# Interface edits in a minibinder against an Oligoflexus phage tail protein

One arginine on the target, a phage tail protein from Oligoflexus, offered the starting minibinder both a charge to pair with and a side chain to pack against.

Target sequence: MIEAAIRNVFPEFDVKPVLNVRLRTDPEIQEAILWEYGLIELLPYAVKPETLRTEALEFIRTRGTLHSIRMALRWVGFPKIEFSRLSWYEYEVDPGEIPTDLQIDAIKAALAVSVQARGQLRRIYHEDFEVKYG

Starting binder sequence: SKLWYYIRKIFLEPLHEVLEFNGIEYTKEIAEQVEDFFEEAKESKSIDEATDRFVDFLKEILNQ

Folding the sequences together gives this model.
Amino acid sequence: MIEAAIRNVFPEFDVKPVLNVRLRTDPEIQEAILWEYGLIELLPYAVKPETLRTEALEFIRTRGTLHSIRMALRWVGFPKIEFSRLSWYEYEVDPGEIPTDLQIDAIKAALAVSVQARGQLRRIYHEDFEVKYG
Amino acid sequence: SKLWYYIRKIFLEPLHEVLEFNGIEYTKEIAEQVEDFFEEAKESKSIDEATDRFVDFLKEILNQ
């Protein structure tokens, strides 16, 4: 075959899993993602900052979906939430417990990075507790 | 952006290792292909897409 002198051998090991591990765990990659996508502002609210750092890539890949919304709210301490779409541009959130004022700030910060710009938060509620917006 | 600077750094090391393992010299022509790859990879919609492009790029280099 005329290509006998052409090396067509890709290394027998799979380079892709090694690259993905480095991209997920490299501290400089993690930090660059936080800054580029505005997650650095959410970090002070995170219950476990390292979890946010390691999950940031998956969050960006799924941004705007319910999965990403649940992920961001879990980062700030609300792992069991209920997200309800009232219309194409309005929603409300039950964080699963009555939040403190500081926790409300955290919930709003998490929603700001995870929900698309068209979505307006109408209320945060749990049982008889509620805070309404506009 | 700083994100692409670090991605480039992570990709270049395996590139050089693969070339060295296969006895391929890092020529001016290869360096130009690498620069073109990184300019195009910035158009990727995700880091995973950029990684897939890089693996395909390695295969192309090895089949020259």

That arginine, R22, lay beside the target's hydrophobic L19, L23 and I29. The 64-residue binder covered this patch with helix 1, while helix 3 shared the two leucines and formed salt bridges with target K16 and R61. All structures and binding outcomes were computed, not measured. Each design was compared with the reference, the best design up to that point.

## Design 1

The edits were K to L at position 2 and F to E at position 21. Binder K2 had grazed target A32, and F21 had no stable partner. The prediction was a regression from the reference. No reliable pose emerged, so contacts could not explain the loss.

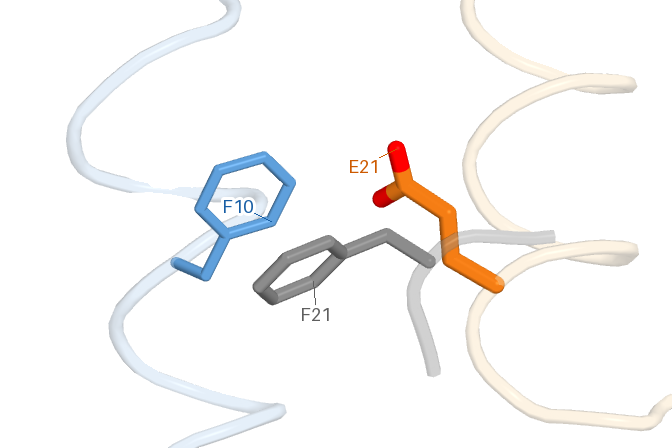
F to E at position 21 near target F10, with the old side chain gray, the new one orange and target residues blue. These views use one predicted model apiece and draw its polar contacts as dashes; the text goes by what most predictions agree on, which may be fewer bonds.

## Design 2

F to E at position 21 was paired with V to T at position 55, where valine had brushed target K16. Predicted affinity turned out much lower. The binder could not be placed with confidence, and the sparse original contacts offered no explanation.

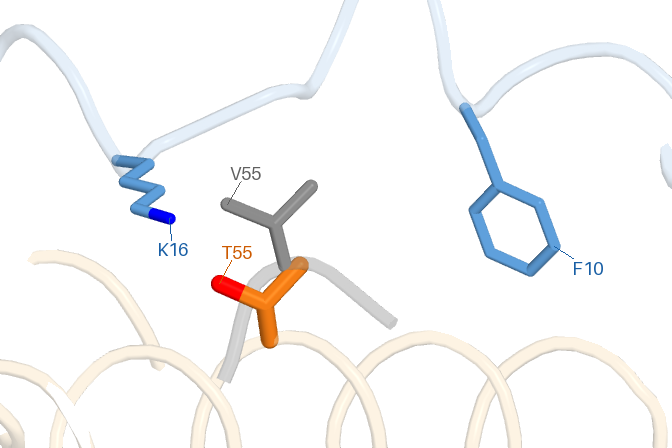
V to T at position 55, with target F10 and K16.

## Design 3

F to E at position 21 came with A to S at position 41, in helix 2. Neither original residue had steadily touched the target. Modelled association was disfavored relative to the reference, and the pose was uncertain. The glutamate had not been tested alone, so it could not be assigned the blame.

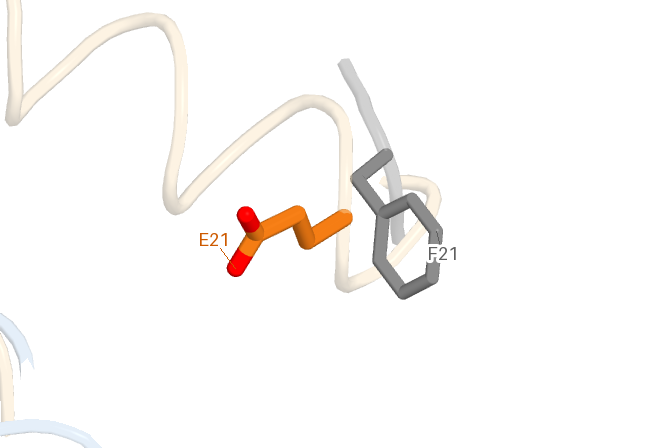
F to E at position 21, with no target residue close enough to draw.

## Design 4

This design combined Y to W at position 6, E to Q at position 13 and K to R at position 59. Binder Y6 had rested on target E28 and I29, E13 had paired with target R22, and K59 had no regular contact. Predicted association seemed to deteriorate sharply. No dependable pose resulted, although a bulkier ring and a neutralized salt bridge were both plausible causes.

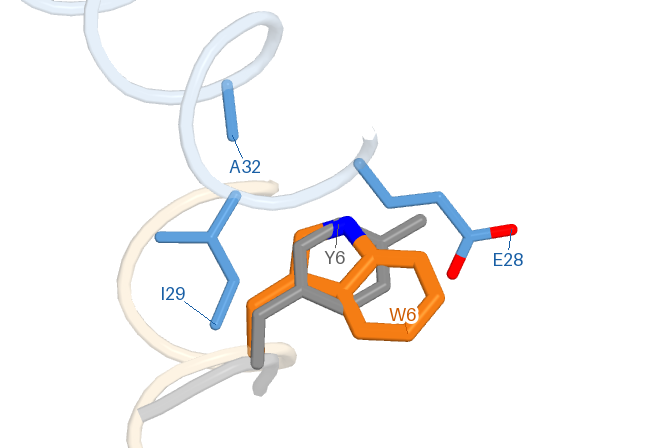
Y to W at position 6, with target E28, I29 and A32.

## Design 5

Near the binder's ends, the edits were S to P at position 1 and L to M at position 62. The serine had lightly touched target E36, and the leucine had lain against target F10. The variant was predicted to perform far worse than the reference. Its placement was unresolved, leaving the cause open.

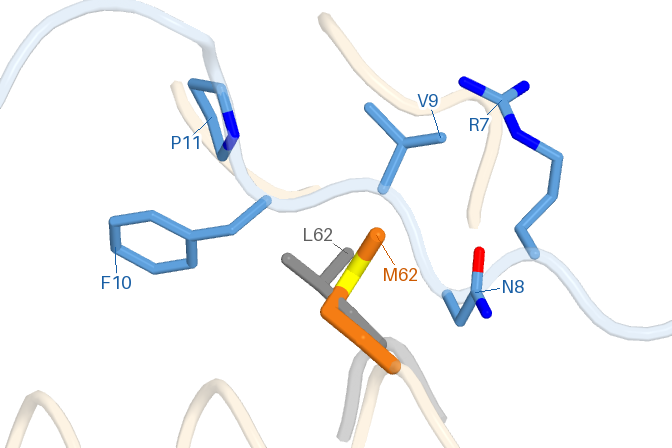
L to M at position 62, overlaid on the reference pose, with target R7, F10 and P11.

## Design 6

The edits were D to E at position 36, T to V at position 51 and L to I at position 58. Binder D36 had no lasting contact, while T51 and L58 had met target L19 and F10, respectively. The computed result was a regression, and the starting design remained the reference. Without a trustworthy pose, no structural cause could be identified.

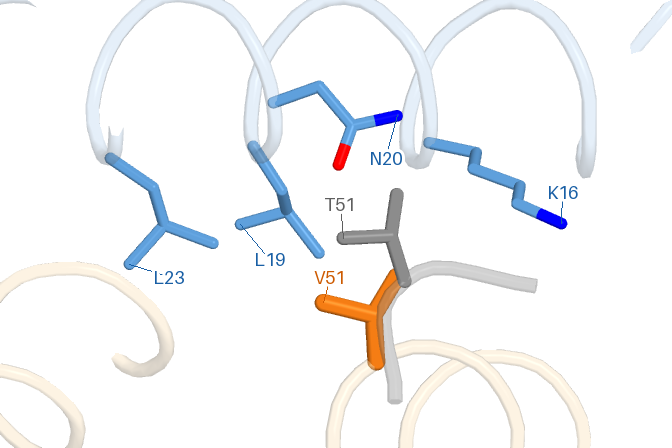
T to V at position 51, with target K16, L19, N20 and L23.

## Design 7

P to I at position 14 and E to K at position 40 accompanied T to V at position 51. Binder P14 had skimmed target L19, T51 had packed against it, and E40 had no steady partner. Predicted affinity turned out higher, and all three edits were carried forward.

Binder V51 now met target K16 as well as L19, I14 lightly touched target V15, V18, L19 and R22, and K40 stayed free. Binder E17 gained a salt bridge to target R22 and L3 reached target I33, although I10, F11 and I47 of the binder each lost some packing. Removing a helical proline and presenting a nonpolar valine may both have helped, but neither was isolated.

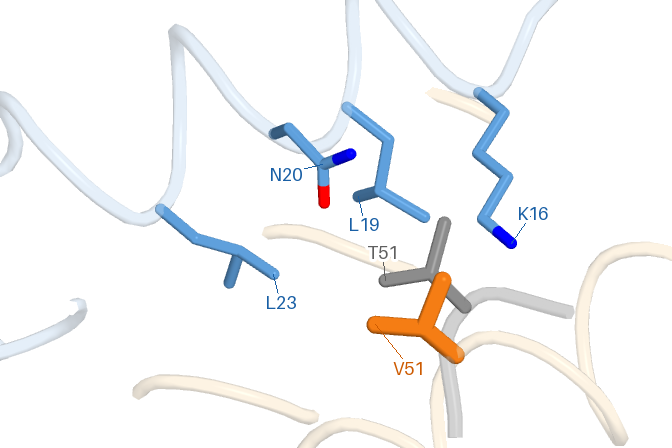
T to V at position 51, beside target K16, L19, N20 and L23.

## Design 8

The edits were E to Q at position 17 and D to L at position 48. The original acids had formed salt bridges with target R22 and R61, respectively. Modelled association was strongly disfavored relative to the reference. No convincing pose was found, possibly because two charge pairs had been removed at once.

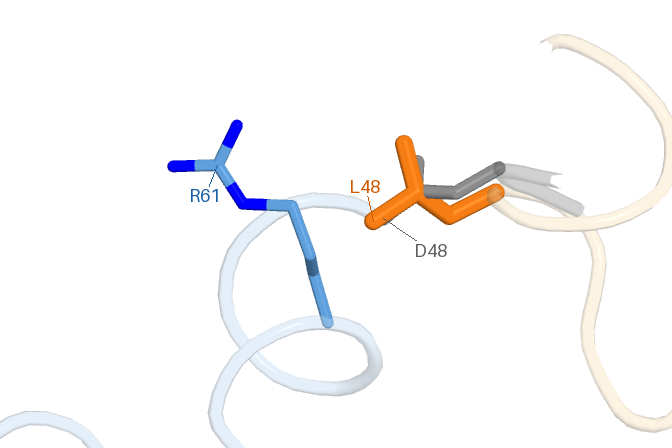
D to L at position 48, with target R61.

## Design 9

Helix 1 received L to Q at position 3 and I to Y at position 10. The leucine had contacted target A32, I33 and E36, and the isoleucine target L23. Predicted association seemed to deteriorate greatly. The complex was poorly defined, but a polar amide and a large phenol may have suited these mostly nonpolar contacts badly.

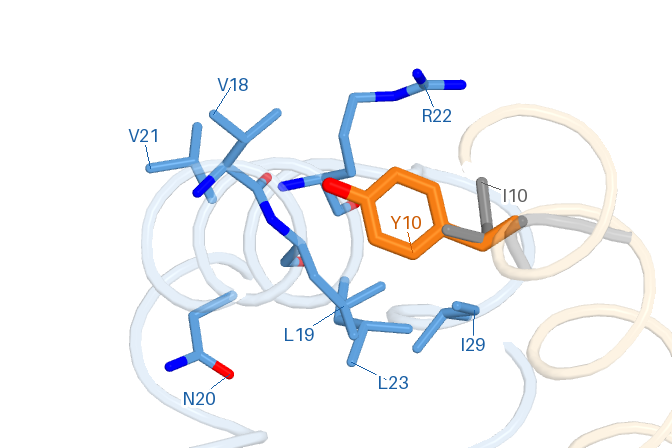
I to Y at position 10, overlaid on the reference pose, with target L19, R22, L23 and I29.

## Design 10

Y to F at position 6 was combined with I to F at position 10. The tyrosine had leaned on target E28 and I29, and the isoleucine on target L23. The variant performed worse than the reference in the prediction.

The binder shifted, with its F10 meeting target R22, L23 and I29 and its F6 retaining only target E28. Binder K9 paired with target E28, but binder F11 left target L19, and E13 lost its bridge to target R22 and approached the like-charged D26. The larger residue at position 10 may have forced this rearrangement.

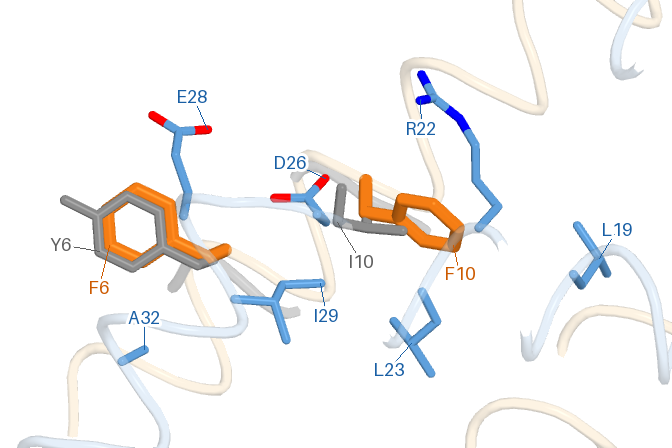
I to F at position 10 and Y to F at position 6, with target R22, L23, D26, E28 and I29.

## Design 11

The edits were S to A at position 1 and D to V at position 48. The serine had grazed target E36, and the aspartate had packed and paired with target R61. A regression from the reference was predicted. Alanine kept the light touch and valine kept the packing, making the lost salt bridge the likelier cause.

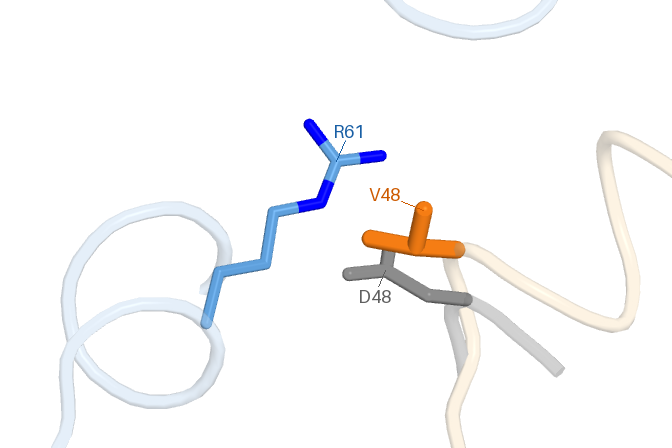
D to V at position 48, with target R61.

## Design 12

F to M at position 11 came with F to E at position 21. Binder F11 had rested on target L19, while F21 had no consistent contact. Computed affinity turned out higher, and this design became the reference.

Binder M11 held target L19, now joined by I14, and the backbone of binder K2 and L3 hydrogen-bonded to target E36. Flexible methionine may have let helix 1 settle more closely. Binder E21 found no steady partner, although an indirect contribution remained possible.

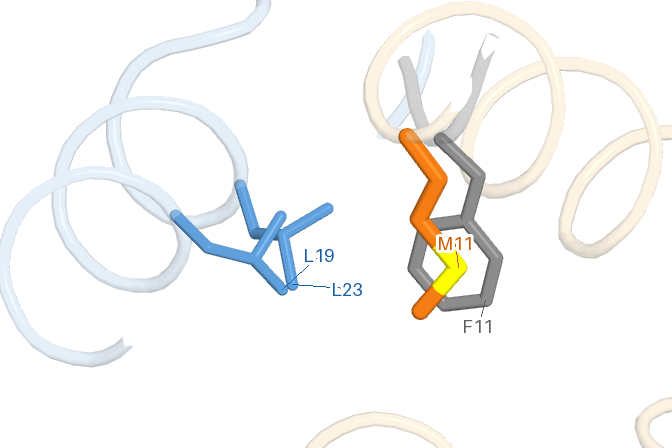
F to M at position 11, with target L19 and L23.

## Design 13

The edits were M to Y at position 11 and D to E at position 48, whose partners had been target L19 and R61, respectively. Predicted association was heavily disfavored relative to the reference, with no reliable pose. Restored aromatic bulk may have crowded the leucine, or the longer acid may have fitted the arginine poorly.

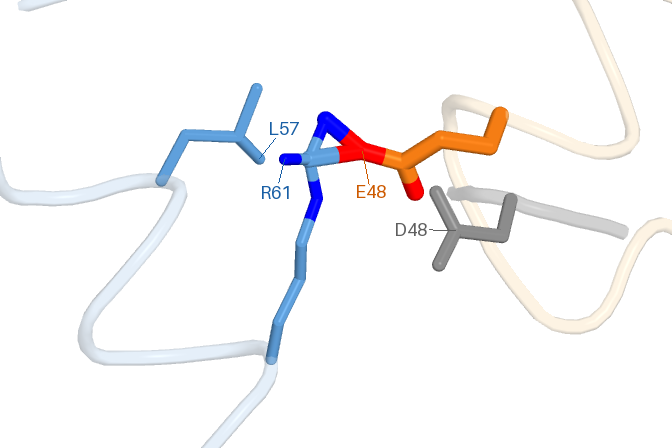
D to E at position 48, with target L57 and R61.

## Design 14

Y to F at position 6 was paired with D to T at position 48. The tyrosine had contacted target E28 and I29, and the aspartate had bridged to target R61. Modelled association seemed to hold, and the reference was retained.

Binder F6 kept both contacts, T48 hydrogen-bonded to target R61, and I14 gained packing against target R22. The tyrosine hydroxyl appeared dispensable, and the hydrogen bond may have stood in for the salt bridge.

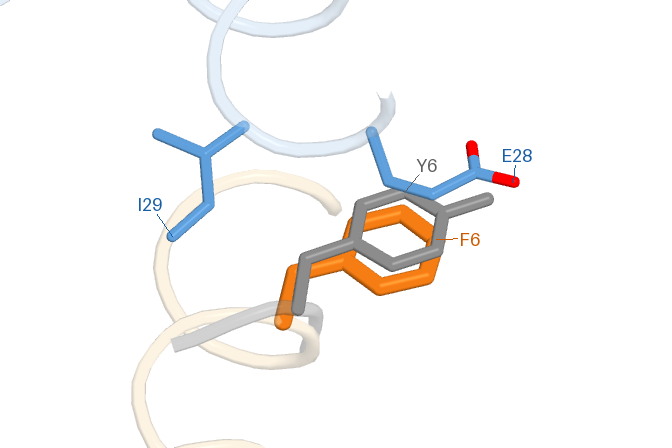
Y to F at position 6, with target E28 and I29.

## Design 15

This design carried K to H at position 2, L to W at position 3 and I to L at position 47. Binder K2 and L3 had made backbone hydrogen bonds to target E36. The leucine had also nestled against target I29, A32 and I33, and the isoleucine against target I60. Predicted performance was far worse than the reference. No pose could be trusted, though tryptophan was plausibly too large for the leucine's site.

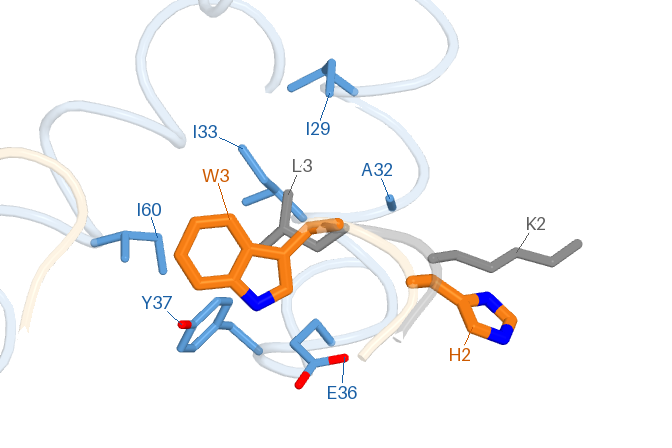
L to W at position 3 and K to H at position 2, with target I29, A32, I33 and E36.

## Design 16

The edits were Y to N at position 6 and V to L at position 51. The tyrosine had touched target E28 and I29, and the valine target K16 and L19. Essentially no change was predicted, and the reference stood. Asparagine kept the same partners, while leucine exchanged target K16 for L23, suggesting some latitude at both positions.

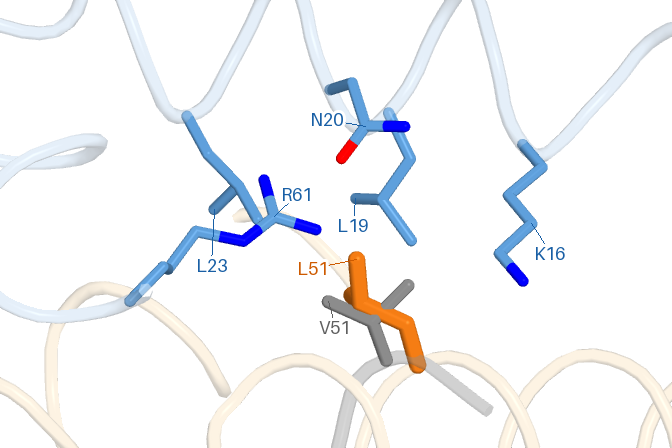
V to L at position 51, with target K16, L19 and L23.

## Design 17

A to S at position 41 was combined with V to T at position 55. The alanine had no stable contact, and the valine had lain against target K16. Predicted affinity turned out higher, and both edits were kept.

Binder T55 met target V15, I14 gained packing against target R22, and S41 stayed uninvolved. These small changes did not clearly explain the gain. Both edits had appeared in earlier losing designs, suggesting that context mattered.

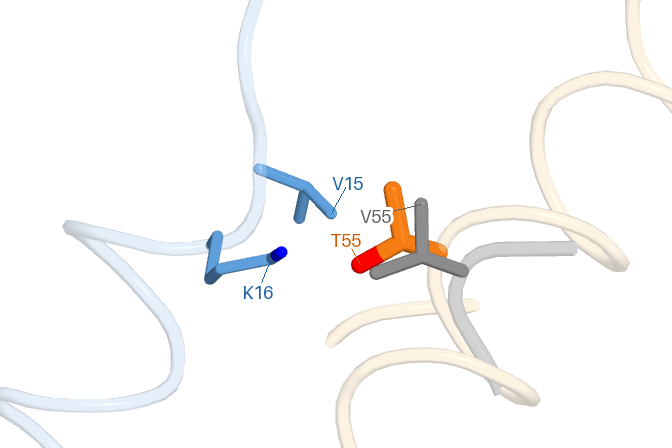
V to T at position 55, with target V15 and K16.

## The resulting interface

Design 17 was the best overall and was predicted to bind far better than the start. It combined its own edits with those of designs 7 and 12.

Final binder sequence: SKLWYYIRKIMLEILHEVLEENGIEYTKEIAEQVEDFFEKSKESKSIDEAVDRFTDFLKEILNQ

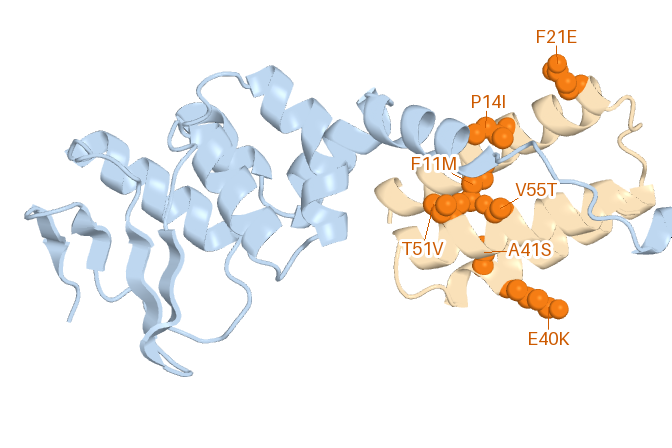
The final complex, with the target pale blue, the binder pale orange and side chains that differ from the start as orange spheres.

The predictions favored a nonpolar center of moderately sized side chains: binder L3 against target I29 and I33, binder I7 and I10 against target L23, and binder M11, I14 and V51 joining F54 around target L19. They favored acids at the rim, with binder E13 and E17 facing target R22, D48 facing target R61, and D52 facing target K16. The binder's first three residues supplied hydrogen bonds to target E36.

In paired edits, the models tolerated F or N at position 6, T at position 48 and L at position 51. They disfavored designs with new aromatic bulk at positions 3, 10 or 11, tryptophan at 6, glutamine at 3, 13 or 17, or a nonpolar residue or longer acid at 48, although none of these edits was tested alone.